# Mutating a minibinder against bacterial glutathione S-transferase

Target, a bacterial glutathione S-transferase: MSARRPRRAMPARPIFYSFRRCPYAMRARLALLVSGTVCELREVKLSAKPAALIAASPKATVPVLHLPDGEVIDQSLDIMRWTLGQADPEGWLDRADAALIAANDGPFKHHLDRYKYPDRHGSDRAEHRAAGLDLLAVLEERLGRASHLDGPARGLTDAAIFPFVRQFAEADRGWFDAQPLPHVHDWLARQLASALFAAAMVRPDPWRPGDPPLLFPAA

Starting binder: MTRQEYFERLFEQFKGLSDKQDQVDIVSDFYELQIKKLGKVDKKILAKFEKYKEKIASGELTVDELKEFLLIIVDFSLFTVDEIDTIMAT

Structure prediction before any mutation:
Amino acid sequence: MSARRPRRAMPARPIFYSFRRCPYAMRARLALLVSGTVCELREVKLSAKPAALIAASPKATVPVLHLPDGEVIDQSLDIMRWTLGQADPEGWLDRADAALIAANDGPFKHHLDRYKYPDRHGSDRAEHRAAGLDLLAVLEERLGRASHLDGPARGLTDAAIFPFVRQFAEADRGWFDAQPLPHVHDWLARQLASALFAAAMVRPDPWRPGDPPLLFPAA
Amino acid sequence: MTRQEYFERLFEQFKGLSDKQDQVDIVSDFYELQIKKLGKVDKKILAKFEKYKEKIASGELTVDELKEFLLIIVDFSLFTVDEIDTIMAT
């Protein structure tokens, strides 16, 4: 039996649990913005995850989208597809390369983690950095033929991947800048300079129970 | 890997962050963890933290000053590698 909670109304809009620097959460925020879906944003402190996040999604990772009807979407690509299914004014779903995204989410992410955290993984940092270049070479070739990964306009593929390439670049900026990847360098710089990225990188305080709702995007 | 080697890599990642405010957030998280572990506030560390936090945000620190400060705020006698990596996480 469902019980009414008179001190707390059911949310009229989705609740979105996010961590600002998480590339999975970042790709989801980009899609939410371009689709125009307004959420209650709950910034998560990874060292002190709120009970509400754990209750909504027991795996307790971000991002998590909790819909007003009770459905929980806790895979970042599923959040992107859901929100673009509501509205897709830039046509991102028409520019979605599932195989390239899978290469990013699987082998590239595997190498990225072992490059960034070799002690945690018992890994050879230089080996995994070199292996990460396999994806970047594919991106470089595509970006030599068009301004974005699936043609002249940005799409789902670009938004799904560039947050991870950003992290790869940040792990050793000098080394990354020295690589002969002029198209990747230009593409990454353009994504990071975009108004969409600026809007995605809001800086809210970590959410606490009882905080007034914070809308994303803001009105 | 030695503690020194681990710290050098940590610093390269910290320095590579494109947003200075992310550096401020990270050092703030390390400071909070230190207080939690010690159960008290060290006034000398607090004063240094507040001074350097402002200088990180404004970009007024040299690379050497930034490295020296990170070495102070990341306390390897109190923190595990997992705790450090979590604060550094993406």

All structures and binding changes below were computed from predicted interfaces, not measured.

1. The first mutant was D22Y/I26Q/E32D, and predicted binding was greatly diminished. In the starting design, the binder's Asp22 formed salt bridges with target Arg20 and Arg203, Ile26 lay against target Arg21, and Glu32 paired with target Lys45. With these helix 2 residues changed, the binder could not be placed reliably. Losing a carboxylate between two arginines was a plausible cause, though the mutations were not separated. The starting design remained the parent.

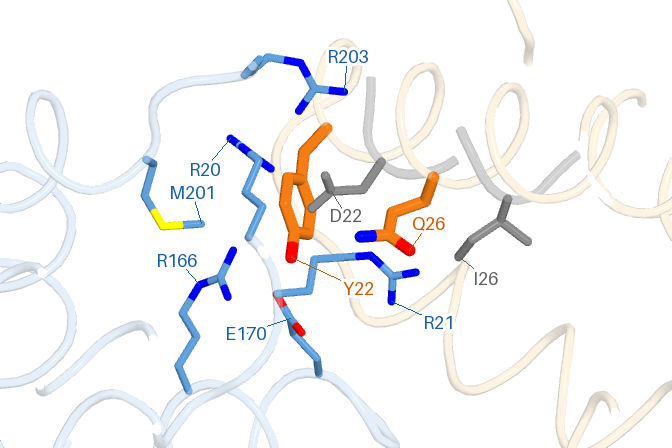
D22Y/I26Q overlaid on the parent's pose near target Arg20, Arg21 and Arg203, with old side chains gray, new ones orange and target residues blue. The close-ups each come from a single predicted structure, whose polar contacts are dashed; a bond that most other predictions lack is treated as absent in the text.

2. The modelled affinity of Q21M/D25N/A89V was lower than the parent's, and its bound position was uncertain. In the parent, Gln21 and Asp25 both engaged target Arg203, while Ala89 only grazed target Phe19, Arg21, Leu46 and Tyr117. Asparagine resembles aspartate but lacks its charge, so giving up the Asp25 salt bridge may have contributed.

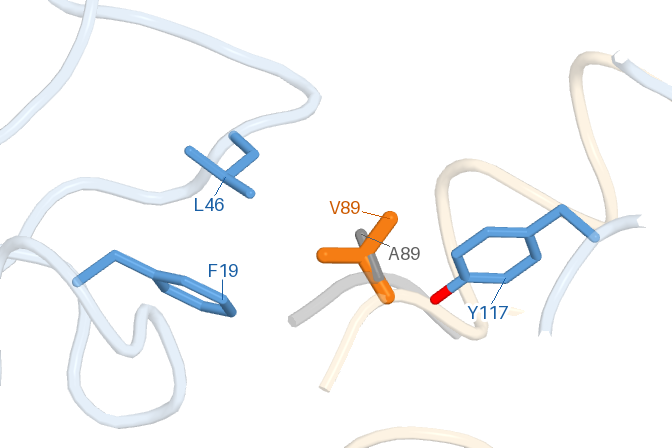
A89V beside target Phe19, Leu46 and Tyr117.

3. After Q13A/D19Q, the binder was predicted to hold the target more loosely than the parent did. Its Gln13, in helix 1, had hydrogen-bonded to the backbone of target Lys116, and its loop residue Asp19 had bridged target Arg20 and Arg203. Alanine has no polar side chain and glutamine no charge, so either mutation could have mattered; no dependable complex emerged to distinguish them.

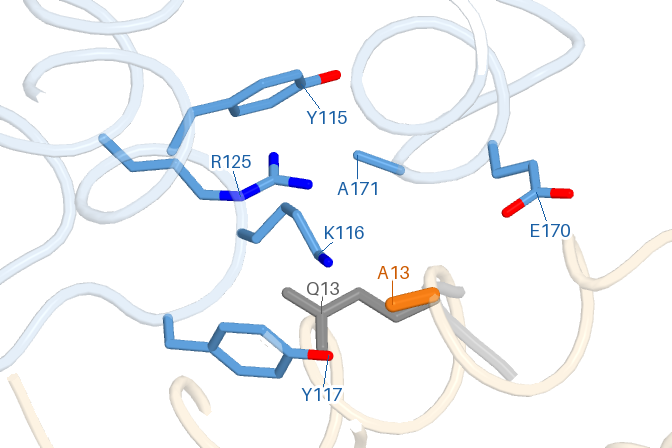
Q13A with target Lys116, Tyr117, Arg125 and Glu170.

4. For Q21I/D82Y/A89P, computed affinity declined steeply from the parent's, with no well-defined binding mode. The binder's Asp82, in helix 5, had held target Arg120 through a salt bridge and a backbone hydrogen bond. Tyrosine removed that charge, proline may have constrained the binder's tail, and β-branched isoleucine may have suited helix 2 poorly. Their shares of the loss were unknown.

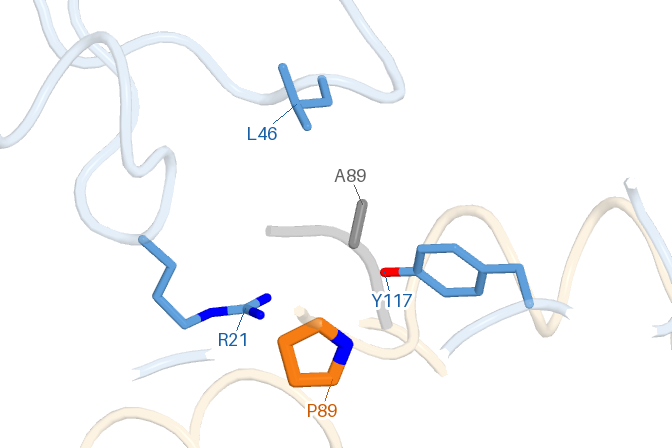
A89P overlaid on the parent's pose, with target Arg21, Leu46 and Tyr117.

5. Next came Q21M/D29N/I87V, which left predicted binding essentially unaffected. The binder's Met21 kept the packing and backbone hydrogen bond with target Arg203, neither of which requires a side-chain amide. Asn29 only brushed target Lys45, where aspartate had made a salt bridge. Target Arg21 lost its contact with binder Ile26 and its backbone bond from position 87, but gained one from binder Thr90, which lost its hydrogen bond to target Gln167. The interface apparently absorbed this reshuffling, and the parent was kept.

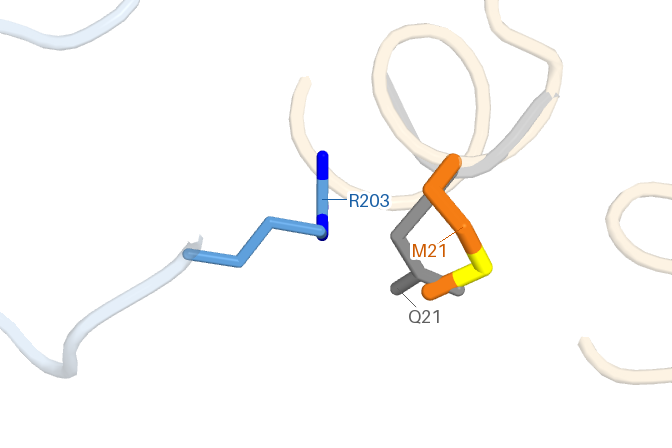
Q21M next to target Arg203.

6. Compared with the parent, D19S/D22L had a much lower expected affinity. Both binder aspartates had formed salt bridges with target Arg20 and Arg203, and neither serine nor leucine can balance a positive charge. The mutant had no trustworthy placement, consistent with this basic patch needing acidic partners.

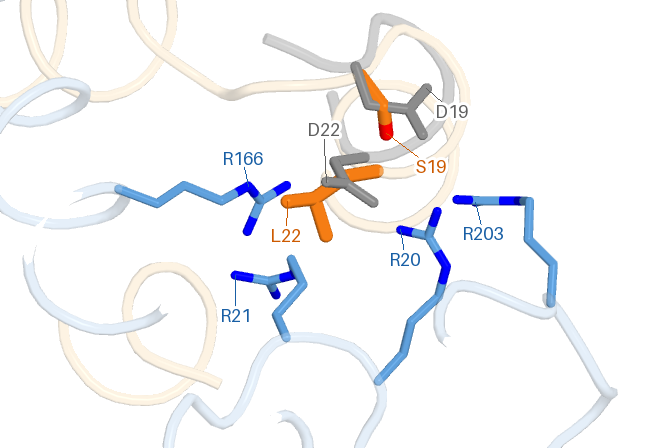
D19S/D22L overlaid on the parent's pose, facing target Arg20, Arg21, Arg166 and Arg203.

7. With S18L/I45A/V81I, the binder was modelled as gripping the target more tightly than the parent did. None of the new side chains made a lasting target contact, and the hydrogen bond from binder Ser18 to target Glu170 disappeared. Elsewhere, binder Leu10 now rested on target Tyr117, and binder Phe14 on target Lys116 and Tyr117. Binder Arg9 left target Pro118 and the like-charged Arg125. A reseating of helix 1 might explain the gain, but no single mutation could be credited. This mutant became the parent.

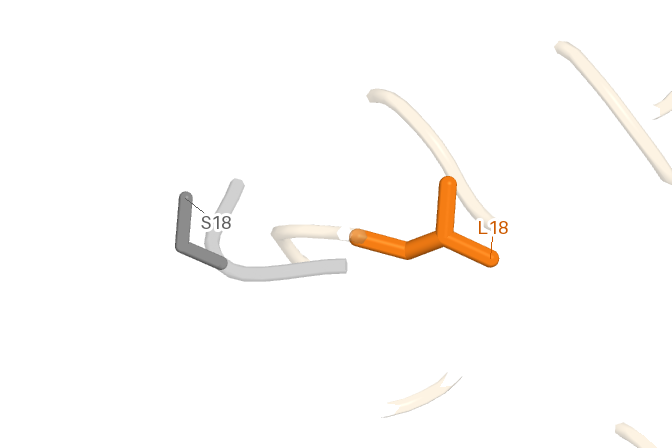
S18L with the old binder overlaid on the new pose and no target residue close enough to draw.

8. The prediction for Q13Y was a large drop in affinity from the new parent. There, binder Gln13 made only glancing contact with target Lys116, Tyr117, Pro118, Arg125 and Ala171. A rigid aromatic ring may not have fitted among so many neighbours, although the mutant's complex was too uncertain to show a clash.

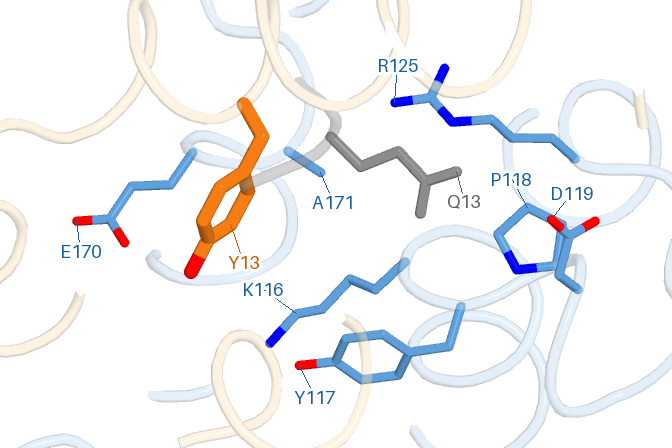
Q13Y among target Lys116, Tyr117, Pro118, Arg125 and Ala171.

9. When L10I/L17Y was examined, computed binding was sharply diminished. In the parent, Leu10 lay against target Tyr117, and Leu17 against target Gln167 and Glu170. Isoleucine branches closer to the backbone and tyrosine is bulkier, so either could have upset the fit of helix 1. No reliable bound structure was obtained.

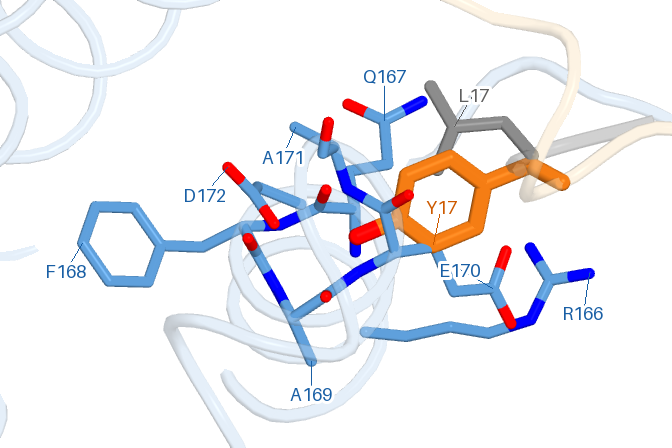
L17Y overlaid on the parent's pose, near target Gln167, Glu170 and Ala171.

10. The predicted affinity of E12K was higher than the parent's. Neither glutamate nor lysine at this helix 1 position made a persistent target contact, and the one new contact was elsewhere, between binder Ile87 and target Ser47. The contacts therefore did not readily explain the result. Longer-range electrostatics was a possibility, since binder Glu12 had been near target Asp172 in the starting design. E12K was carried forward.

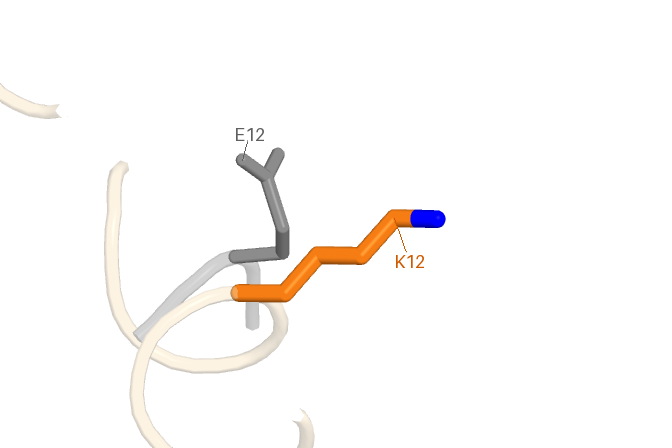
E12K, with no target residue near enough to be shown.

11. After G16H/D25E, the binder was expected to hold on far more loosely than the parent, and it found no clear position on the target. Binder Gly16 had just skimmed target Glu170, while Asp25 had paired with target Arg203. Glutamate preserved the charge, so its extra length, the bulk of histidine, or both may have been responsible.

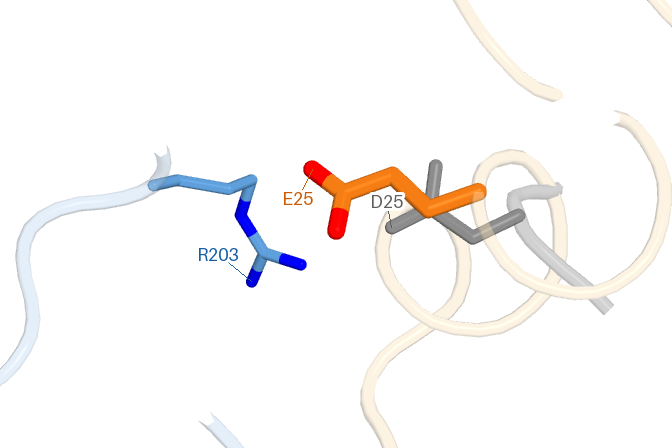
D25E overlaid on the parent's pose beside target Arg203.

12. For F14N/V27F, modelled affinity improved greatly over the parent's. Binder Phe14 had leaned on target Lys116 and Tyr117, whereas Asn14 hydrogen-bonded to the Lys116 backbone. Binder Gln13 also gained a backbone hydrogen bond with target Arg125, and binder Thr90 a hydrogen bond with target Lys116. A small amide seemed to suit this accessible backbone better than a ring did. Phe27 made no stable target contact but could have acted within the binder. Both mutations passed into the new parent.

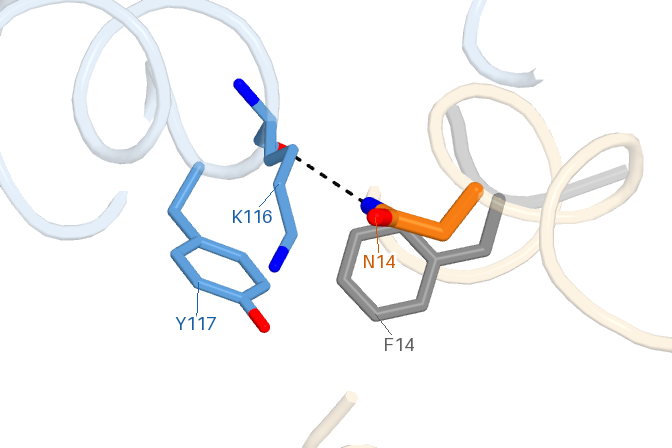
F14N with target Lys116 and Tyr117.

13. The mutant N14F/I81V restored two starting residues, and predicted binding was much diminished. Binder Phe14 again packed against target Lys116 and Tyr117 in place of the hydrogen bond. The binder also lost the contacts of Gln13, Leu17 and Ile87 with target Arg125, Lys116 and Ser47, respectively. Because Phe27 remained and position 81 had no regular target contact either way, this pointed to Asn14 as important without fully isolating it.

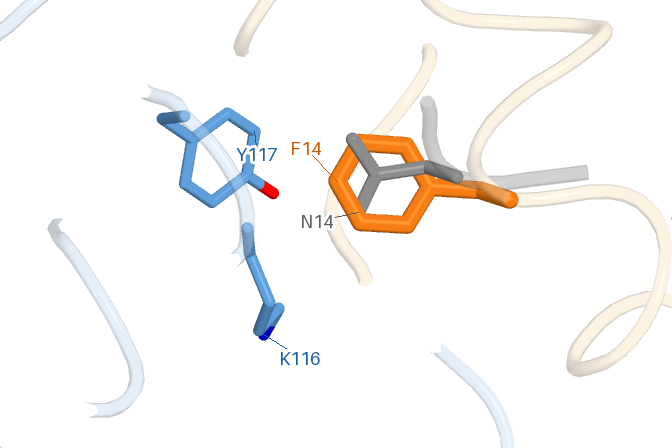
N14F with target Lys116 and Tyr117.

14. Relative to the parent, N14D/D19Y/Q21I had a far lower computed affinity, and its placement was unresolved. Unlike asparagine, a charged aspartate side chain cannot donate a hydrogen bond, which may have broken the link to the target's Lys116 backbone. Binder Tyr19 could not replace the salt bridges to target Arg20 and Arg203, and Ile21 replaced a residue that had lain against Arg203. Any of these could have contributed.

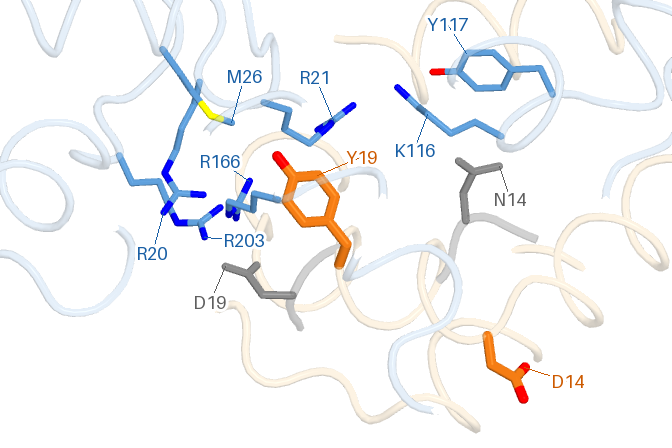
N14D/D19Y overlaid on the parent's pose, with target Arg20, Lys116, Tyr117 and Arg203.

15. After D22G, the predicted hold on the target was far looser than the parent's, with no convincing complex. Glycine removed the side chain that had bridged target Arg20 and Arg203 and rested against Arg21, and it may also have destabilized helix 2. Mutants carrying tyrosine or leucine here had fared badly too, making the missing carboxylate the simplest shared explanation.

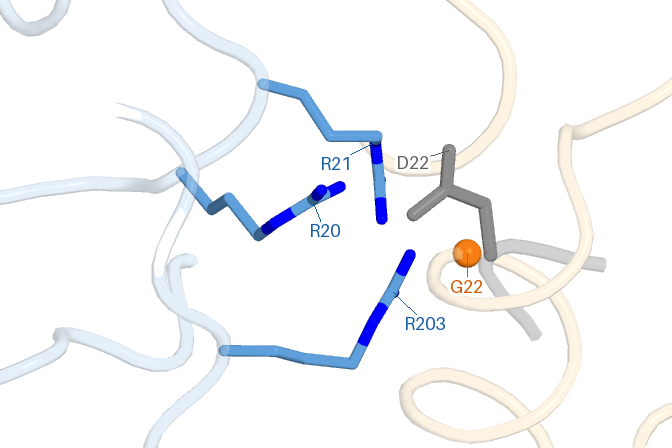
D22G overlaid on the parent's pose, near target Arg20, Arg21 and Arg203.

The best design was mutant 12, which carried E12K/F14N/S18L/V27F/I45A/V81I and was predicted to bind far better than the starting design, through a confidently modelled interface.

Final binder: MTRQEYFERLFKQNKGLLDKQDQVDIFSDFYELQIKKLGKVDKKALAKFEKYKEKIASGELTVDELKEFLLIIVDFSLFTIDEIDTIMAT

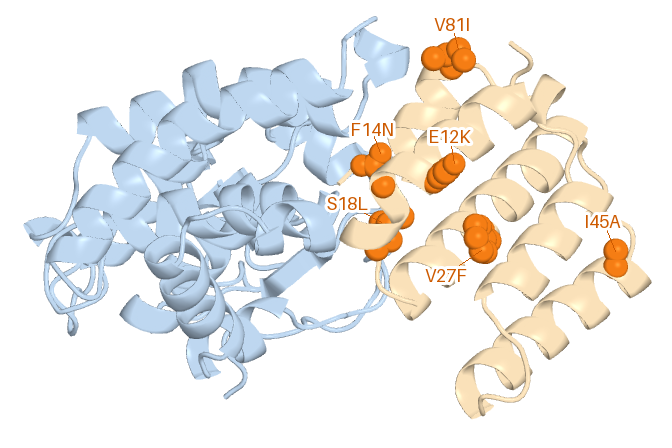
The whole final complex, with the target pale blue, the binder pale orange and side chains that differ from the start as orange spheres.

Overall, the predictions favored a binder that met the target's basic residues with acids. Binder Asp19 and Asp22 paired with target Arg20 and Arg203, and Asp25 with Arg203; only Asp22 was tested alone. Binder Asp85 paired with target Arg120, and binder Asp29 and Glu32 with target Lys45, although the charge at 29 appeared dispensable in one combination.

Along helix 1, they favored a small hydrogen-bonding amide at 14 for the target's Lys116 backbone, glutamine at 13 beside target Pro118 and Arg125, and leucines at 10 and 17 against target Tyr117 and Lys116/Gln167/Glu170, respectively. The binder's C-terminal end completed the interface, packing against target Leu46 and Ser47 and hydrogen-bonding to Arg21, Lys116 and Tyr117. Lysine was preferred to glutamate at binder position 12 despite making no steady contact.

The predictions argued against stripping charge from the aspartate cluster and against aromatic rings at binder positions 13 and 14. Extra bulk at 16 or 17, glutamate at 25, tyrosine at 82 and proline at 89 also looked risky, but each was seen only alongside other mutations.